Mutations in an antibody Fv designed against a LigD-like protein

The target is a DNA polymerase ligase (LigD)-like protein from Pseudokineococcus, possibly a single domain of it: MRPSFVLHDHRRPTHHLDLRLEEDGVLRSWALPRGLPGRAGDRRLAVAVPDHDLDHLAYEDDDKSVADTGWWEEHSRDERRLVLTLHGRGAPRRYALVRTSRDWLLLLTTQQP

The starting Fv has these heavy (VH) and light (VL) sequences: VH: QVQLVQSGAEVKKPGSSVKVSCKASGGTLSKLFNSWVRQAPGQGLEWMGWIIPMSGTANYAQKFQGRVIITADESSNTAYMELNSLKSEDTAVYYCAKYILVKGPDGKYYSTLYLAIWGQGTMVTVSS VL: DIVLTQTPLSLPVSLGDQASISCRSSQSLLSIEGNNYLHWYLQKPGQSPKLLIYKASNRLSGVPDRFSGSGSGTDFTLKISRVEAEDLGVYFCSQTIQFPPVTFGAGTKLELK

Predicted structure:
């Protein structure tokens, strides 16, 4: 099955992105204060936030809109690292989501599909 | 007010295919989700799948995997459901459906995944 | 798949009666955010289904207040305080806590005695 993702454009309190991945009947979520990495070598802060109901996949209001959505696939995972591809509006993009001592980092992988 | 207008009734032979259209009128087809549900005569409702028109991503109920293709064309404001290898048990009314905005506790409107607006239905009859 | 069991399957009434329809789920429909993803539809003869109640107890705009929904977890009830002729038809419950697929109860036919 193709688990869904949504990338929300969230304008409050300050402009940021939220990445949400469907897994185990919920949306695992990270706030991205500096958005997605644009090139290999970019490291973007990802702040884990509480899970959301699946209903949130389509959620929009005055302050939050869907910037991208589609499906995601896992390539590898351990306690500190998740490698995944997002299949959204454009070309698929592969990322690594890497846990640090306090937060996560989102990186664009060198090899892209 | 948005309405979903579906293509007309069809009579098909076993083994053939059918493609039902669903056009949004008086508004736009949701770019996030469009769903398809069928109802055999005298029977309950059966969810077939959905599409996210923004990305072209479709998900199907396992029962229909391999036989159903759901697509969307944002430029024509129309979604489509194609069911292949038809059998007599596929005789049903086919509905498209989409979510609507709902009013939250704060009085503001937001979108959600409920199937709140349904098309008028398209009867597909499969007989030899 | 989550199975929804409606009782009764047929509910004969006189106009002005109270009516009560039950929907029982094989799994809890209560989400991590405290929402019950159980919805009620009415399908009048020859018509498409129309949403009445969403998330167990919320009436959709335009639905008369004689309709009320209640319940949590696995047990849900739709009540009609005084049945009117326009209320006759088949009532379906539906769940959206887990999909694909979205699932529906088999329906309860509200009909005149």

The site centers on a short target helix bearing L54, D55, L57 and A58, flanked by acidic loops at D51–D53 and Y59–D62. Heavy CDR-H1 and CDR-H3 cover the helix, CDR-H2 reaches target V66–W71, light CDR-L1 meets target D51–D53, and CDR-L3 approaches the target's N-terminus. Binder residues are marked heavy or light and numbered sequentially along each chain, not by an antibody scheme. All structures and outcomes are computed predictions, untested by experiment. Each round is compared with the template, the best design up to that point.

Round 1 introduces heavy S55V, which ranks worse. In CDR-H2, the serine hydrogen bonds to the backbone of target T69 and rests against G88. Valine touches target G88 and R89 but has no hydroxyl, and the added contact apparently does not repay the lost bond. The template is kept.

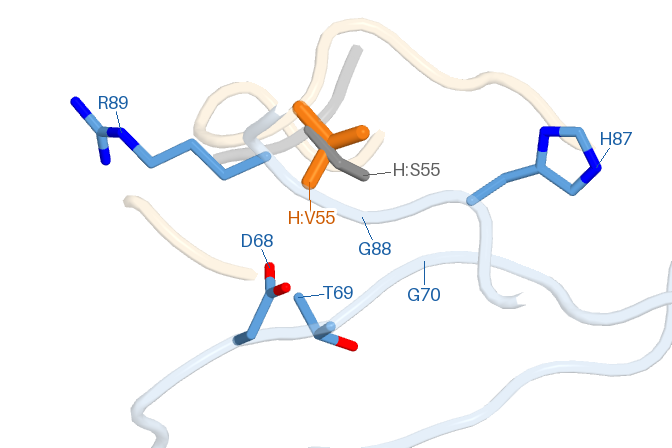
Heavy S55V near target T69, G88 and R89, with the old side chain in gray, the new one in orange and target residues in blue. Throughout, dashed lines are the polar contacts of just the one model drawn; the description keeps to bonds found in a majority of the models.

In round 2, heavy Y114S reduces predicted binding and is discarded. This CDR-H3 tyrosine hydrogen bonds to target D55, whereas serine makes no lasting contact. Heavy S111 also loses its side-chain bonds to the backbone of target A58 and E60, suggesting that the ring helps position the loop.

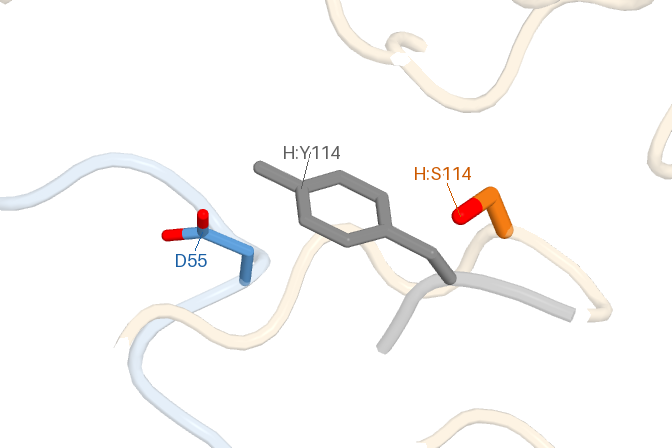
Heavy Y114S beside target D55.

The predicted effect of light P100R, in round 3, is positive. Proline at this CDR-L3 position contacts only target M1. Arginine keeps that contact and adds a salt bridge to target E22, a plausible source of the gain. The mutation enters the template.

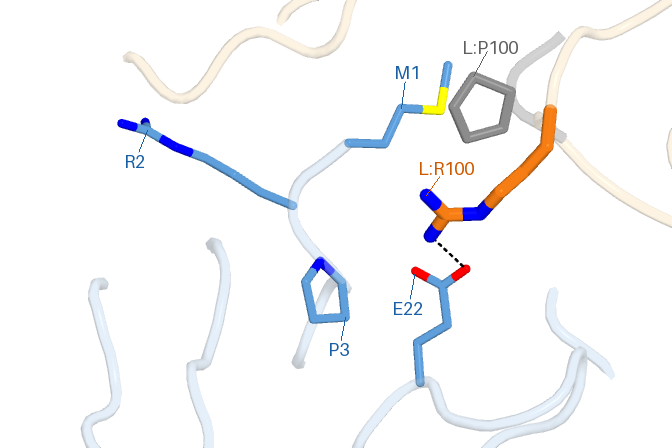
Light P100R among target M1, R2, P3 and E22.

Heavy L113R, in round 4, ranks far worse and is dropped. The CDR-H3 leucine lies against target D55, L57 and A58, and its backbone hydrogen bonds to D55. Arginine keeps the bond but trades that packing for contact with target L54. Despite the acid nearby, this spot seems to call for a compact hydrophobic group.

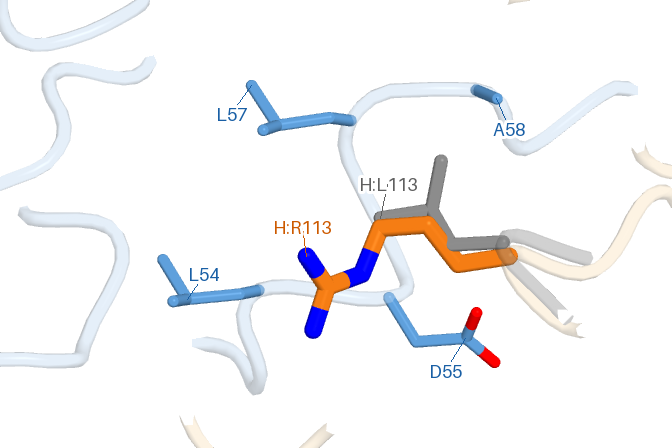
Heavy L113R at target L54, D55, L57 and A58.

Round 5 tests light S31Y, which is computed to be strongly unfavorable. The CDR-L1 serine hydrogen bonds to target D53; tyrosine instead reaches target V26 and the backbone of D24. Light E33 loses its hold on target H52, and heavy L113 its bond to target D55, so the bulky ring may displace neighboring contacts. The template stands.

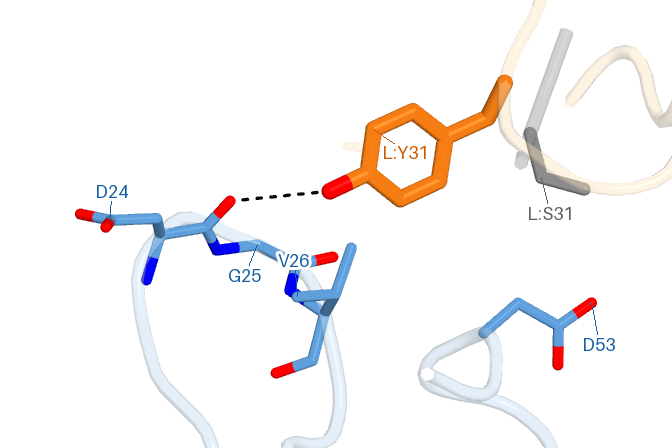
Light S31Y with target D24, V26 and D53.

With light I32L in round 6, predicted binding is reduced. Isoleucine in CDR-L1 nestles against target V26, D51 and H52, while leucine retains only D51. The two are equal in size and similarly hydrophobic, so the position of the branch probably matters. Isoleucine stays.

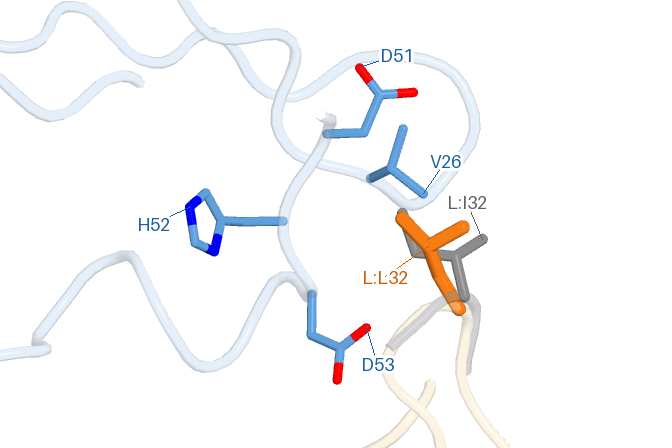
Light I32L near target V26, D51 and H52.

Round 7 makes light E33K, and the predicted effect is negative. The glutamate sits close to the like charge of target D53, yet it hydrogen bonds to target H52 and, through both side chain and backbone, to D53. Lysine still touches both residues but forms none of these bonds. They appear to be worth more than relief of the repulsion, and glutamate is retained.

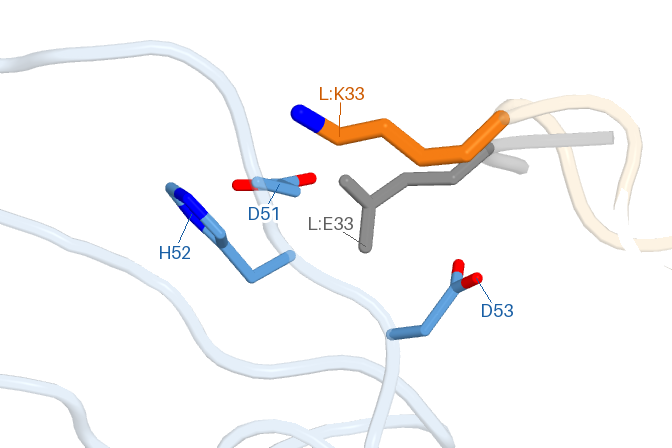
Light E33K beside target D51, H52 and D53.

Round 8 combines heavy L32E and heavy T57N, and the pair ranks far worse. In CDR-H1, leucine covers target A58 and V66, which glutamate abandons. In CDR-H2, asparagine keeps the threonine's contact with target W71, touches G70 and hydrogen bonds to S4. Placing a charge at a hydrophobic patch is a likely cost, but the two effects cannot be separated. Neither mutation is kept.

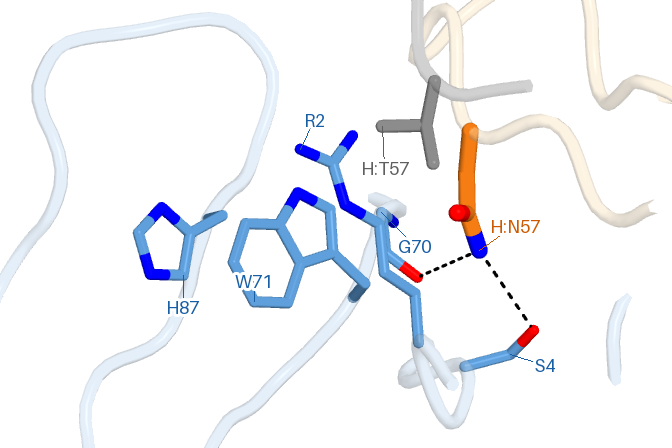
Heavy T57N near target S4, G70 and W71.

In round 9, heavy L113K greatly reduces predicted binding and is rejected. Lysine only grazes target D55 and A58, losing both the leucine's packing and its backbone bond. As with arginine, a long, charged side chain seems a poor match for this face of the helix.

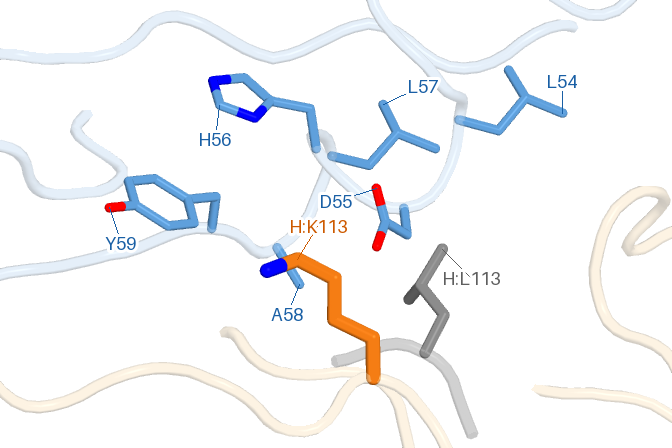
Heavy L113K along the target segment L54–Y59.

Light R100F, in round 10, ranks worse. Phenylalanine preserves the contact with target M1 but cannot form the salt bridge to E22, and light I32 and E33 lose interactions with target H52. Both proline and phenylalanine thus trail arginine, which points to the value of its charge. Arginine remains.

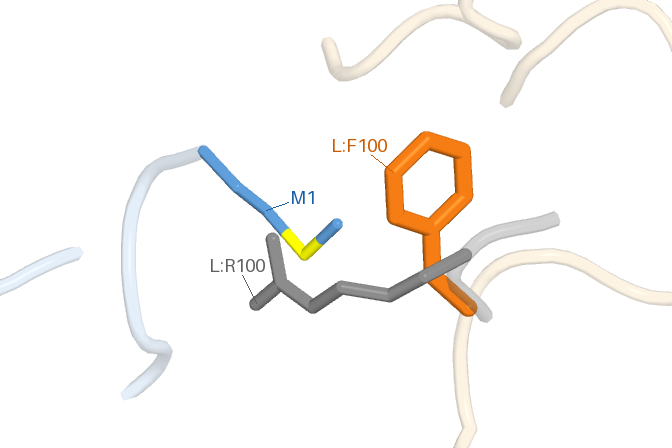
Light R100F beside target M1, with the old binder laid onto the new pose.

Round 11 pairs heavy Y110L with light E33D, a combination computed to be highly unfavorable. In the template, the CDR-H3 tyrosine leans on target Y59, and the glutamate bonds to target H52 and D53. Losing the ring or shortening the acid could each do harm, but the variant cannot be placed reliably on the target, so the cause is unresolved. Both mutations are discarded.

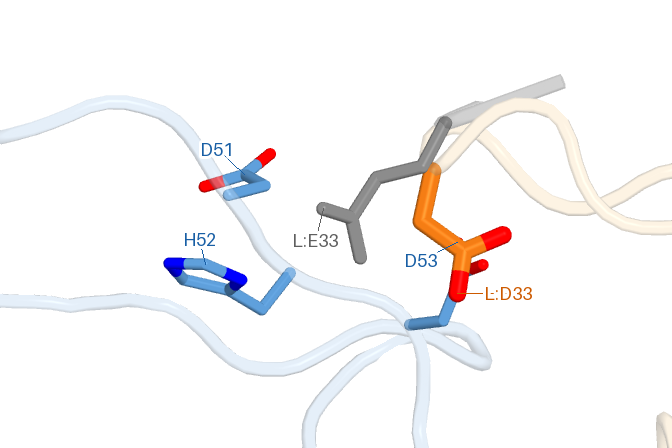
Light E33D near target D51, H52 and D53, with the variant laid onto the earlier design's pose.

In round 12, light S31G improves predicted binding. Glycine gives up the serine's hydrogen bond and only brushes target D53, and light N35 also loses its bond to that residue. However, the backbone of light I32 now bonds to D53. Together with the tyrosine result, this suggests that a small residue lets CDR-L1 settle against the target. Glycine joins the template.

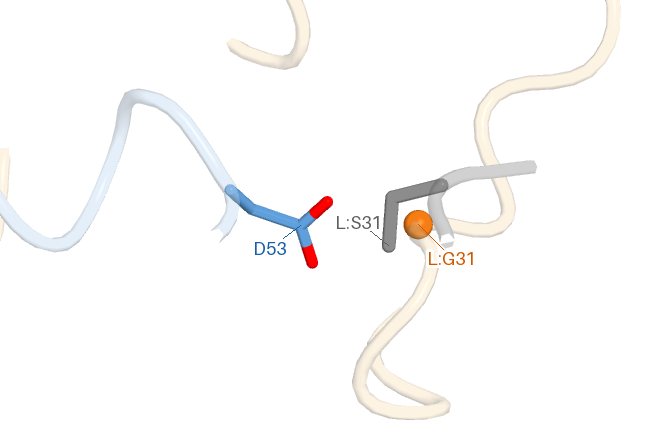
Light S31G beside target D53.

Heavy S111R and light F99V come together in round 13, with a strongly negative predicted effect. In the template, the CDR-H3 serine hydrogen bonds to the backbone of target A58 and E60, and the CDR-L3 phenylalanine covers target L54 and L57. Arginine may be too large and valine too small, but no dependable pose emerges and neither mutation is tested alone. The template is unaltered.

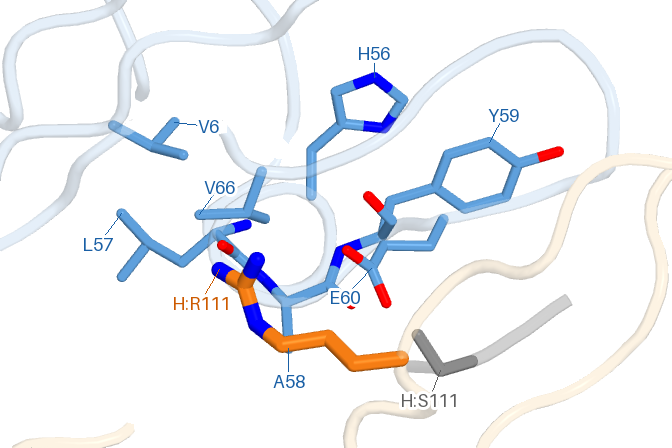
Heavy S111R near target A58, Y59 and E60, with the variant laid onto the earlier design's pose.

Round 14 introduces light I32R, which ranks far worse and is set aside. Arginine still touches target V26 and forms a salt bridge with D51, but loses the isoleucine's contact with H52 and its backbone bond to D53. Light E33 also loses its bond to target H52. As with leucine, shape seems decisive, and a new charge pair does not compensate.

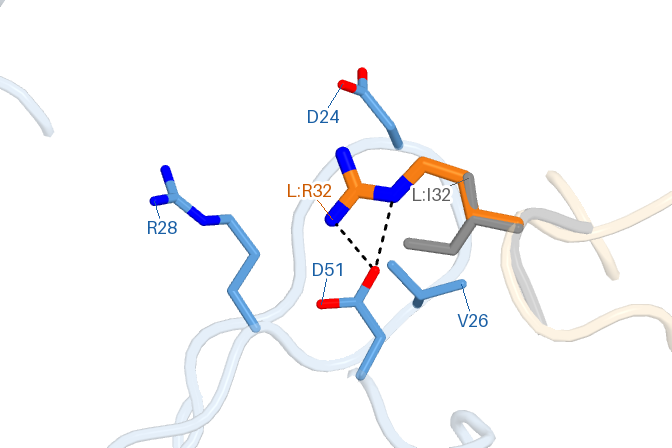
Light I32R among target D24, V26, R28 and D51, with the old binder laid onto the new pose.

Heavy Y110F, in round 15, leaves predicted binding essentially unchanged. Phenylalanine rests on target Y59 as tyrosine does, so the hydroxyl appears dispensable. The template keeps tyrosine.

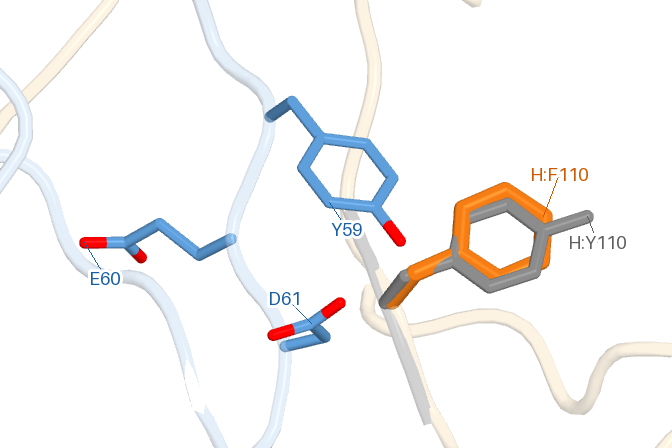
Heavy Y110F with target Y59, E60 and D61.

In round 16, heavy Y114G sharply reduces predicted binding and is not adopted. In the current template the tyrosine has no persistent target contact, nor does glycine, so direct contacts do not explain the result. Heavy S111 again loses its side-chain bonds to the backbone of target A58 and E60, and heavy F33 leaves A58. Both the serine and glycine variants are consistent with a ring that supports CDR-H3.

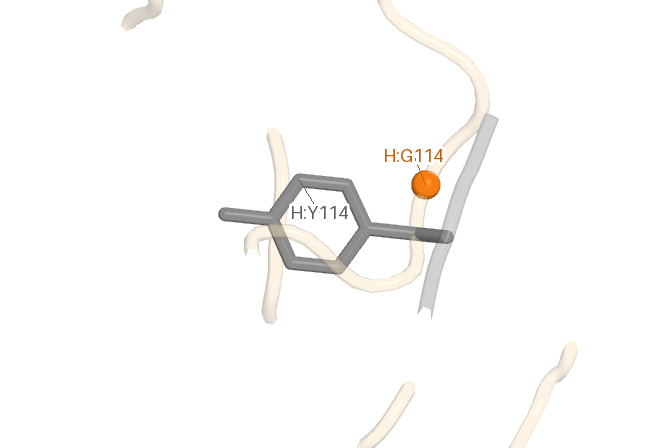
Heavy Y114G, with the old binder laid onto the new pose and no target residue close enough to be drawn.

Round 17 combines heavy Y99L and heavy L101K in CDR-H3, and the pair ranks better. At position 99, a faint contact with target E60 gives way to an equally faint one with A58. At position 101, leucine has no stable contact, while lysine just reaches target E60. A positive charge near this acidic loop may help, but such marginal contacts explain little, and neither mutation can be credited alone. Both are carried forward.

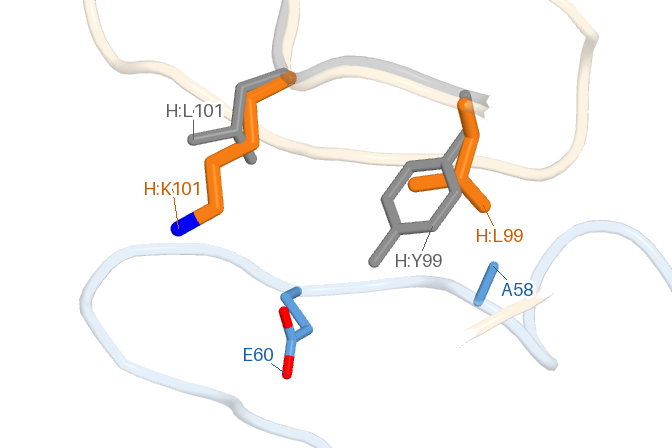
Heavy Y99L and L101K near target A58 and E60.

The best design overall carries light S31G and P100R with heavy Y99L and L101K. It ranks far better than the start and has a confidently predicted interface. Its sequences are: VH: QVQLVQSGAEVKKPGSSVKVSCKASGGTLSKLFNSWVRQAPGQGLEWMGWIIPMSGTANYAQKFQGRVIITADESSNTAYMELNSLKSEDTAVYYCAKLIKVKGPDGKYYSTLYLAIWGQGTMVTVSS VL: DIVLTQTPLSLPVSLGDQASISCRSSQSLLGIEGNNYLHWYLQKPGQSPKLLIYKASNRLSGVPDRFSGSGSGTDFTLKISRVEAEDLGVYFCSQTIQFRPVTFGAGTKLELK

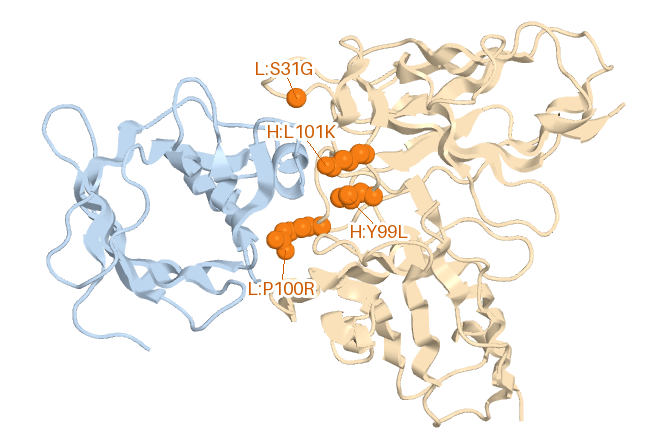
The final complex, with the target in pale blue, the binder in pale orange and side chains that differ from the start as orange spheres.

Against this target, the predictions favor hydrophobic cover for the helix and its surroundings. Leucine at heavy 113 is preferred to either long basic residue. Heavy L32 and F33 and light F99 complete that cover, although none is tested alone. Light 32 favors isoleucine against target V26, D51 and H52. Heavy 110 accepts tyrosine or phenylalanine against target Y59, and heavy 114 favors tyrosine over small residues even without a direct contact.

Around this core, the predictions favor serine at heavy 55 for the backbone of target T69, glutamate at light 33 for target H52 and D53, glycine at light 31, and arginine at light 100 for target E22. Heavy S111 bonds to the backbone of target A58 and E60 and is prudent to keep, and the heavy L99 and K101 pair is favored as a unit. The predictions disfavor bulk at light 31, small residues at heavy 114, and basic residues at heavy 113, light 32 or light 33. Although the site is acidic, added positive charge accompanies a computed gain only where it leaves the existing packing and hydrogen bonds largely intact.